The target is a DUF2059 domain-containing protein from Comamonadaceae.

Target sequence: MSNFYISLLLCFALLAPAAAQTKHELAFELAKVISGSQFKSLQPLLDGALENLKYQTRESGKLDRVMEIWIDEMKESTNPESFTQVMAVFWAEQLTLSELQQALEMVRSPIYKKLTGLSVSMAQPRTIAPIVKEACKRTRVRAQAESLSTRDIDIFCQQFAL

Starting minibinder sequence: SKDRMIELQLQLVDVLLQEVIRTNASIEQGRQAFSFMFALLRLLYEASADNPRLRRAVRRATRKLRRSEVEFFARKLA

Computed backbone of the complex, before any changes:
């Protein structure tokens, strides 16, 4: 069977034994803080993409039953809770109990919450417009200095009238 | 076959990218979608180790995705 299924099975792998439950519980809490809400934003896009993928492969006559099952299982498995559980398994495998405790303490700290909140706020288009404008200017200058065509960067940058 | 599934995943990346563009995804939706697509391409790079044609296709898709990410977030500045 395909290595592709192995990649997805790593997302669903492992029923933790009772002796590892405290470690897994910490990893789940860590994943909730870092990952859980993020995948809420992804799910509508991914659902639409998976439906469109199924449609395209069916219309081209290339959709076989295994592919159809995979698309359907991806749709069932990409909800925010499922991603959080997958990441919890991954982190429990990669980190020790002590490291999980330290990581959880860090991501719950006021400074971490402030930094991540500021980072999201700083991502607003208007706050980074001057940076993109300067990057366009510097890229054009560097391309010219290296005797490279500036056509691609000119087209890209003109889209923003910056 | 493994190779056909890798090709399906490459197509998923392209379709998801088109969905990001078509829906005029928000900045946060874009961040999540590009993160997912890059993660998937990394897995496909490892899975394609025994097929040079597919390995090149994964590299091309990765380069296209990097360009698309820059264009998407730059467009959100306007």
């Amino acid at each position: 069977m395909s290595n592709f299924y192995i990649s997805l099975l790593l997302c669903f792998a492992l029923l933790a034994p009772a002796a590892a439950q405290t470690k897994h519980e910490l990893a789940f809490e860590l994943a909730k803080v870092i990952s859980g809400s993020q995948f809420k934003s992804l799910q509508p896009l991914l659902d639409g993409a998976l439906e469109n993928l199924k449609y395209q492969t069916r219309e081209s006559g290339k959709l076989d039953r295994v592919m159809e099952i995979w698309i359907d299982e991806m749709k069932e498995s990409t909800n925010p809770e499922s991603f959080t559980q997958v990441m919890a398994v991954f982190w429990a495998e990669q980190l020790t109990l002590s490291e999980l405790q330290q990581a959880l303490e860090m991501v719950r700290s006021p400074i971490y919450k402030k930094l991540t909140g500021l980072s999201v706020s700083m991502a607003q288009p208007r706050t980074i417009a001057p940076i993109v404008k300067e990057a366009c200017k510097r890229t054009r200058v560097r391309a010219q200095a290296e005797s490279l065509s500036t056509r691609d960067i000119d087209i890209f940058c003109q889209q923003f009238a910056l | 076959s493994k190779d056909r599934m890798i090709e399906l995943q490459l197509q998923l990346v392209d379709v998801l990218l088109q969905e990001v563009i078509r829906t005029n995804a928000s900045i946060e939706q874009g961040r999540q979608a590009f993160s997912f697509m890059f993660a998937l391409l990394r897995l496909l790079y490892e899975a394609s180790a025994d097929n040079p044609r597919l390995r090149r296709a994964v590299r091309r898709a990765t380069r296209k995705l990097r360009r698309s990410e820059v264009e998407f977030f730059a467009r959100k500045l306007a």

All structures and binding outcomes described here are computed predictions, not measurements.

## Trial 1

With K2→A, E19→D, A25→G and E28→Y, the binder is predicted to bind far less avidly than the parent, meaning the best design so far. Binder positions 19 and 25 both let go of target L45, and the pose shifts. New hydrogen bonds, from D19 to target N52 and Y28 to target S37 and Q38, apparently cannot compensate.

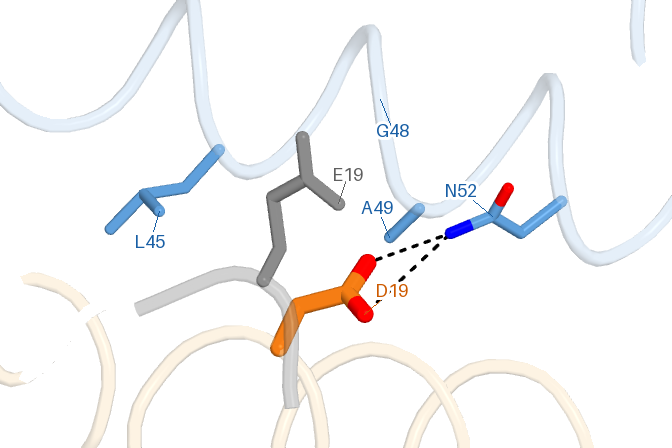
E19→D near target L45, G48 and N52, with the old side chain gray, the new one orange and target residues blue. In every panel, a dashed line is a polar contact in that particular model; some don't hold up in repeat predictions, and the text doesn't count them.

## Trial 2

Together, M5→F, S35→D, L40→I and L43→D render the modelled binder stickier. In the first helix, M5 touched only target W70; the aromatic F5 also reaches V66, M67, D152, I153 and F156. In the second, previously idle positions engage: I40 meets target I128, while D43 hydrogen-bonds to T127 and the backbone of I128 and A129, a loop-to-helix junction well suited to a carboxylate. Either patch could explain the gain, and all four changes carry forward.

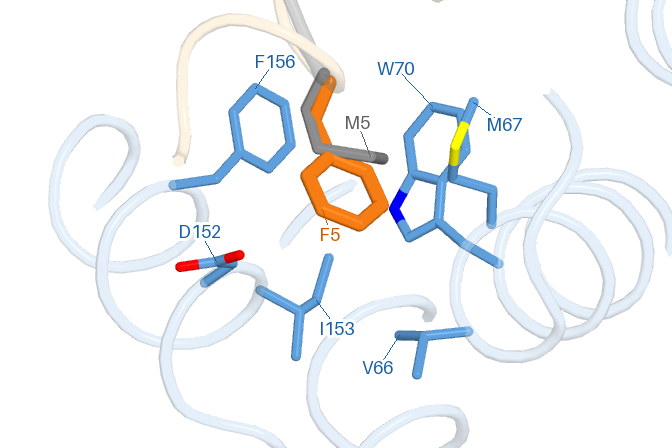
M5→F among target W70, I153 and F156, with the old binder laid onto the new pose.

## Trial 3

With K2→E, I40→A and L44→D, computed binding comes out about equal to the parent's. E2 keeps K2's contacts with target I155 and F156, despite lying near the like-charged D152. A40 still reaches target I128, and L44 had only grazed the target. The parent stays.

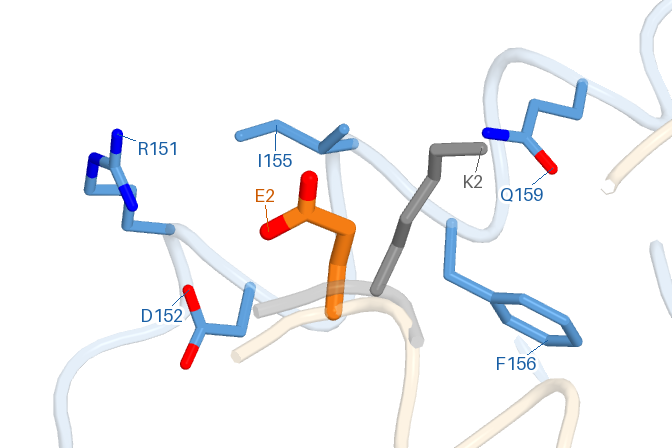
K2→E beside target D152, I155 and F156.

## Trial 4

For the Q9→M, V15→A and Q32→E variant, predicted affinity rises. M9 keeps target W70 and exchanges F156 for M74, plausibly suiting this oily surface better than an amide. A15 retains target A49 but leaves N52, and E32 keeps only Q32's hydrogen bond to the backbone of target L42. No change can be credited alone; the trio makes the new parent.

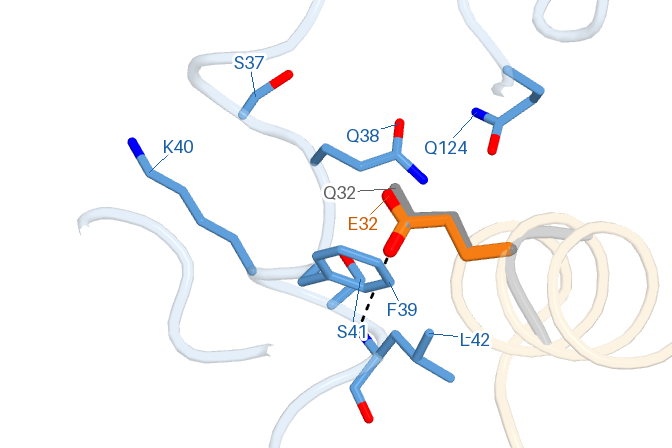
Q32→E beside target S37 through L42.

## Trial 5

R4→M, L12→Q and A25→I are expected to leave the binder far less able to bind. No reliable pose emerges, so only the old contacts offer clues. Binder R4 formed salt bridges with target D64 and D152, which methionine cannot, and L12 lay against target A49, L50 and L53, an unwelcoming spot for polar glutamine.

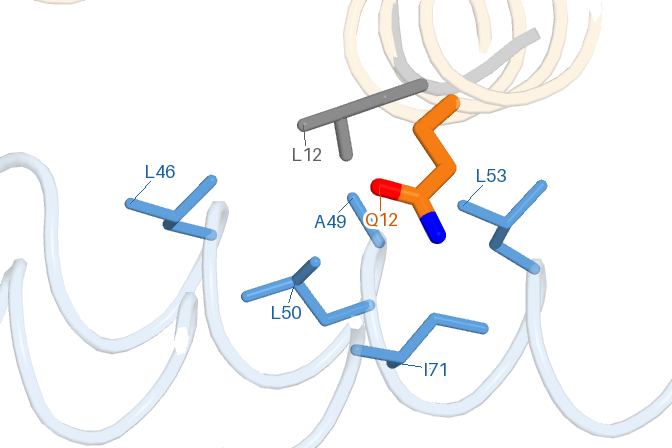
L12→Q near target A49, L50 and L53, with the variant laid onto the parent's pose.

## Trial 6

With F5→D, Q11→N, L12→M and A33→G in place, the modelled binder appears to underperform the parent badly. D5 retains only target F156 from the ring's broad patch, and M12 loses target A49. Positions 11 and 33 were marginal, so putting a charge in the ring's largely hydrophobic site is the likeliest cost.

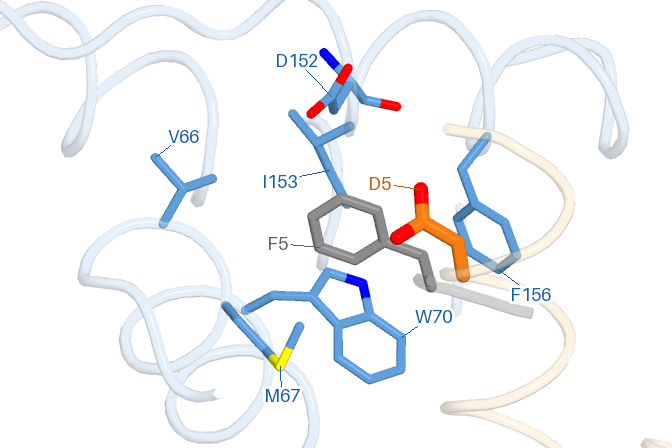
F5→D among target M67, W70 and F156.

## Trial 7

With M9→G, D35→A, R42→E and D43→L, the binder may well bind less avidly, the prediction suggests. G9 abandons target W70 and M74, A35 leaves Q124, and E42 loses the hydrogen bond to R126's backbone. L43 rests against target P125, I128, A129 and F160 but cannot replace aspartate's hydrogen bonds.

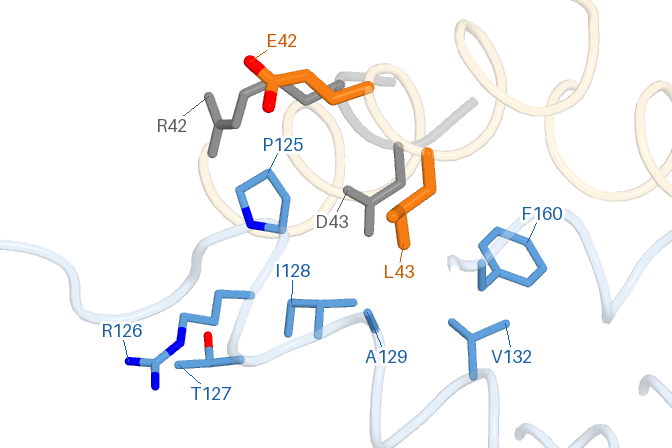
D43→L and R42→E beside target P125 through A129.

## Trial 8

R22→S, I27→L and T62→I render the binder no more or less sticky in the prediction. None of these positions holds the target before or after, which probably explains the tolerance. The parent stays.

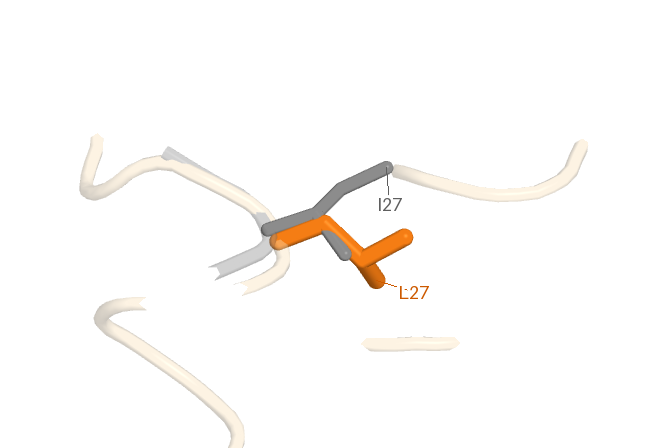
I27→L, with no target residue close enough to draw.

## Trial 9

With S1→V, R4→Q, L16→Y and E32→F, predicted binding comes out much weaker. Q4 hydrogen-bonds to target D152 but forfeits the salt bridges, V1 loses a backbone hydrogen bond to the same residue, and bulky Y16 loses target L42. F32 finds target Q38, F39, A123 and Q124, yet that added surface does not rescue the variant.

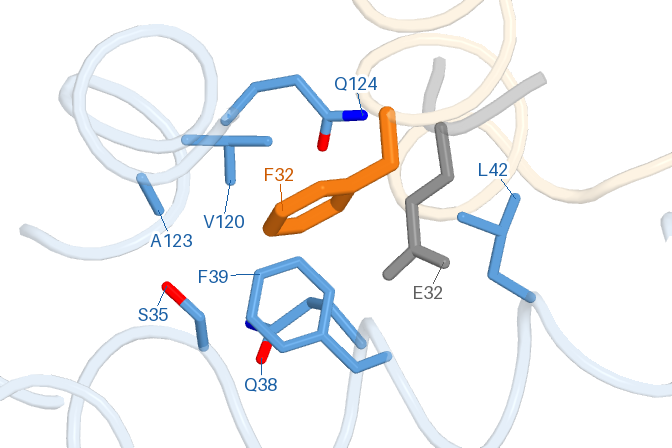
E32→F among target Q38, F39, A123 and Q124.

## Trial 10

For the Q11→R, E32→Q, I40→L and D43→L variant, computed affinity falls. R11 remains peripheral, Q32 loses the hydrogen bond to target L42, and L40 only brushes target I128. L43 again trades hydrogen bonds for nonpolar contact, so the second helix's grip probably loosens at several points.

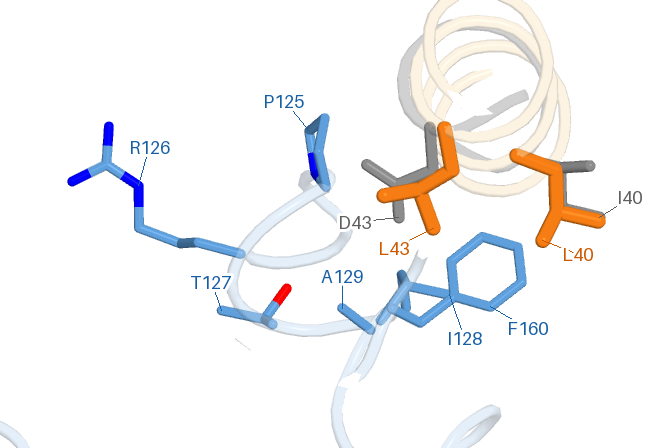
D43→L and I40→L near target T127, I128 and F160.

## Trial 11

A15→D, E19→Q, A39→S and D43→M are expected to leave the binder about as able to bind. M43 gives up aspartate's hydrogen bonds and lies against target V132 and F160, while S39 moves from target T127 to I128. D15 adds hydrogen bonds to target N52 and L53's backbone, and Q19 gains L45, perhaps offsetting that loss. Binder D43 thus seems replaceable in some settings, though the parent stays.

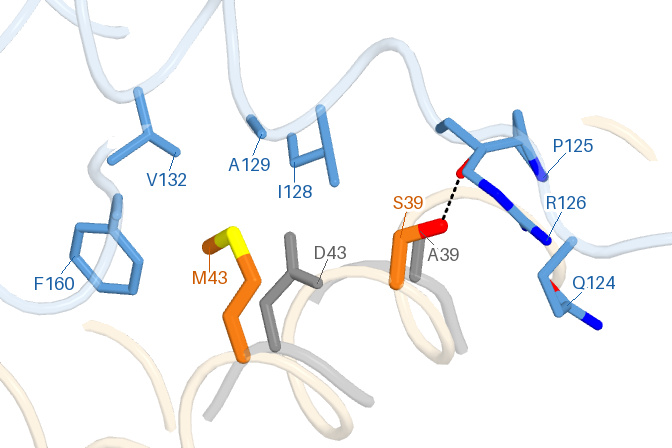
D43→M and A39→S near target I128, V132 and F160.

## Trial 12

With A49→P, R66→V and A74→R in place, the binder appears to match the parent's predicted binding. These binder positions, in a loop and the third helix, make no lasting target contact in either form. The changes are not kept.

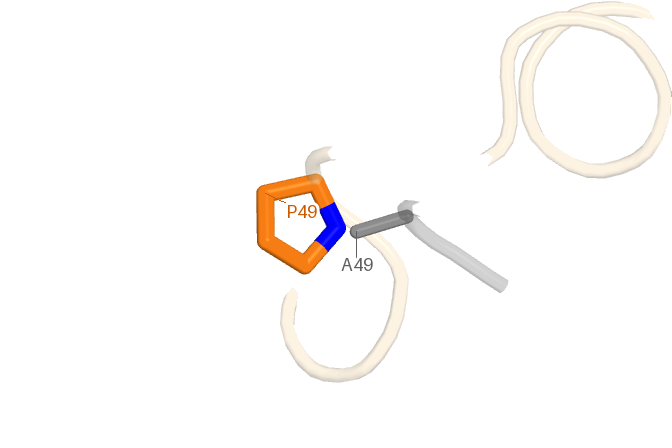
Binder A49→P, with no target residue near enough to show.

## Trial 13

With F5→M, A15→N, D35→G and D43→Q, the modelled binder may well bind less avidly. M5 holds only target W70 and F156, Q43 keeps just F160, and G35 scarcely reaches Q124. N15 adds hydrogen bonds to target A49 and Q56, seemingly too little when both helices lose contacts.

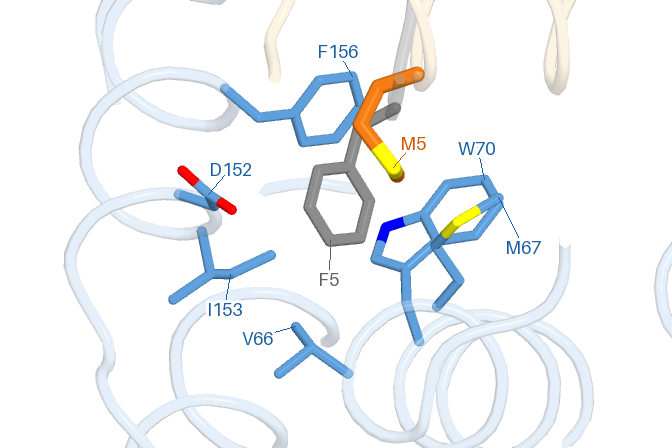
F5→M among target M67, W70 and F156.

## Trial 14

L16→G, E19→Y, D35→T and A47→L render the binder far less sticky by prediction. No dependable pose is found, leaving the cause uncertain. Glycine removes the side chain that spanned target L42, L45, L46 and A49 and may destabilize the helix. The larger Y19 and L47 could also crowd the target, near G48 and F160 respectively.

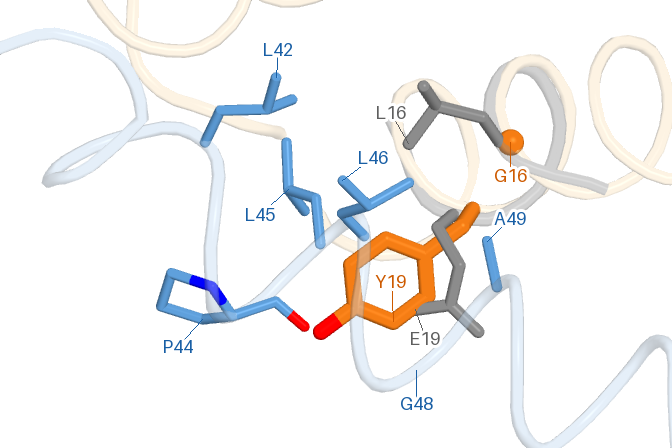
E19→Y and L16→G near target L45, L46 and A49, with the variant laid onto the parent's pose.

## Trial 15

With F5→H, M9→Q and L16→M, computed binding comes out far weaker. H5 keeps only target F156, suggesting that a small polar ring cannot stand in for phenylalanine. Q9 loses target M74, and M16, although nonpolar, loses target L42 and L45.

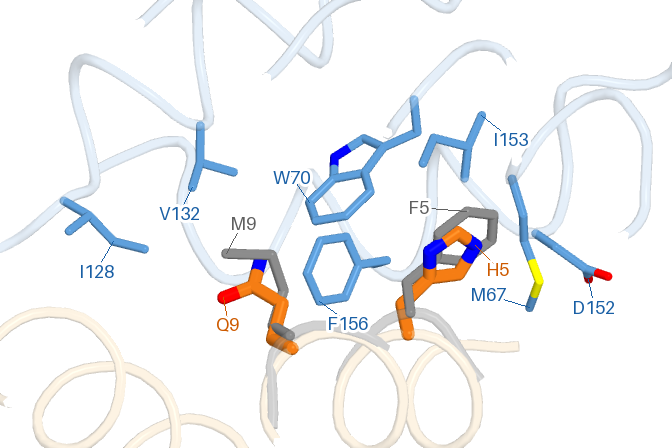
F5→H and M9→Q near target W70 and F156.

## Trial 16

For the Q11→R, L12→F, A15→Q and D43→L variant, predicted affinity drops. F12 adds target L46 and Q15 hydrogen-bonds to target Q56, while R11 stays marginal. However, L43 again lacks the bonds around target T127, and binder M9 and L16 lose target M74 and L42. Extra bulk at position 12 may disturb its neighbours.

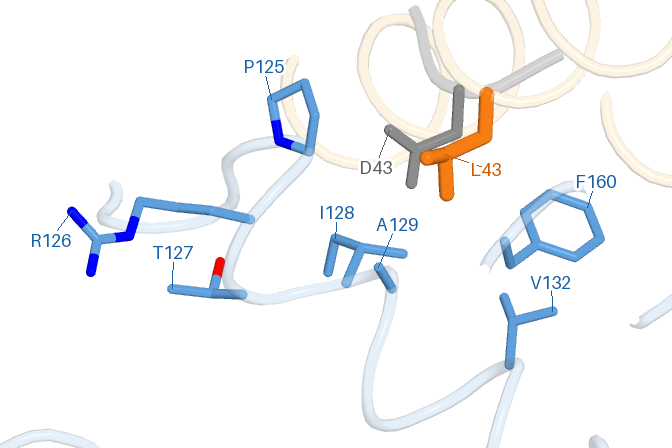
D43→L beside target P125, I128, A129 and F160.

## Trial 17

F5→V, L8→W and L12→V are expected to leave the binder less able to bind. The smaller V5 loses target V66 and M67, and V12 keeps only L50. W8 leaves target L53 and I71 for D64 and V66. All three residues remain hydrophobic, so size and shape seem to matter too.

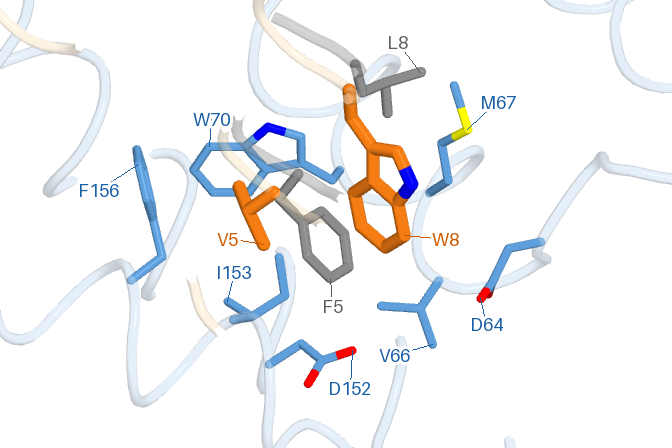
F5→V and L8→W near target D64, V66, M67 and W70.

## What the target wants

The best design by prediction comes from trial 4 and carries M5→F, Q9→M, V15→A, Q32→E, S35→D, L40→I and L43→D.

Final sequence: SKDRFIELMLQLVDALLQEVIRTNASIEQGREAFDFMFAILRDLYEASADNPRLRRAVRRATRKLRRSEVEFFARKLA

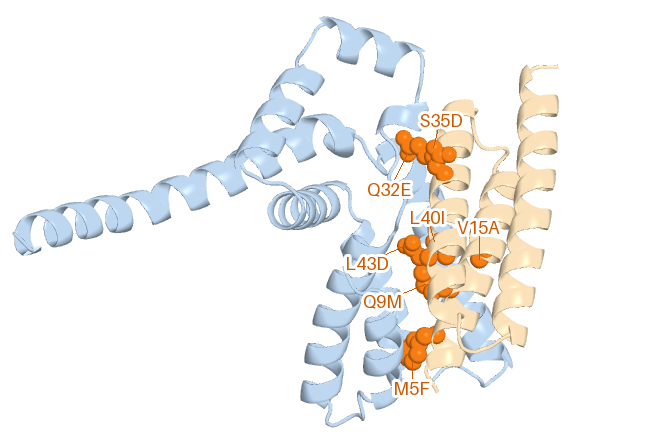
The final complex, with the target pale blue, the binder pale orange and side chains that differ from the start as orange spheres.

Although changes always come in groups, the predictions favor a closely fitted hydrophobic face on the binder's first helix. It has phenylalanine at 5 and methionine at 9 around target W70, and leucines at 8, 12 and 16 along the target surface from L42 to L53. Arginine at 4 complements target D64 and D152.

On the second helix, binder F36, unchanged throughout, lies against target F39, L42, L46, I128 and I131, with I40 also meeting I128. Aspartate at 43 is favored for hydrogen bonding to target T127 through A129; methionine is tolerated in one combination, whereas variants with leucine or glutamine fare worse.

Binder positions 2 and 15, and those away from the interface, allow more freedom. The predictions argue against removing the charge at 4, placing polar residues or glycine on the hydrophobic face, or resizing its leucines, even when new contacts appear elsewhere.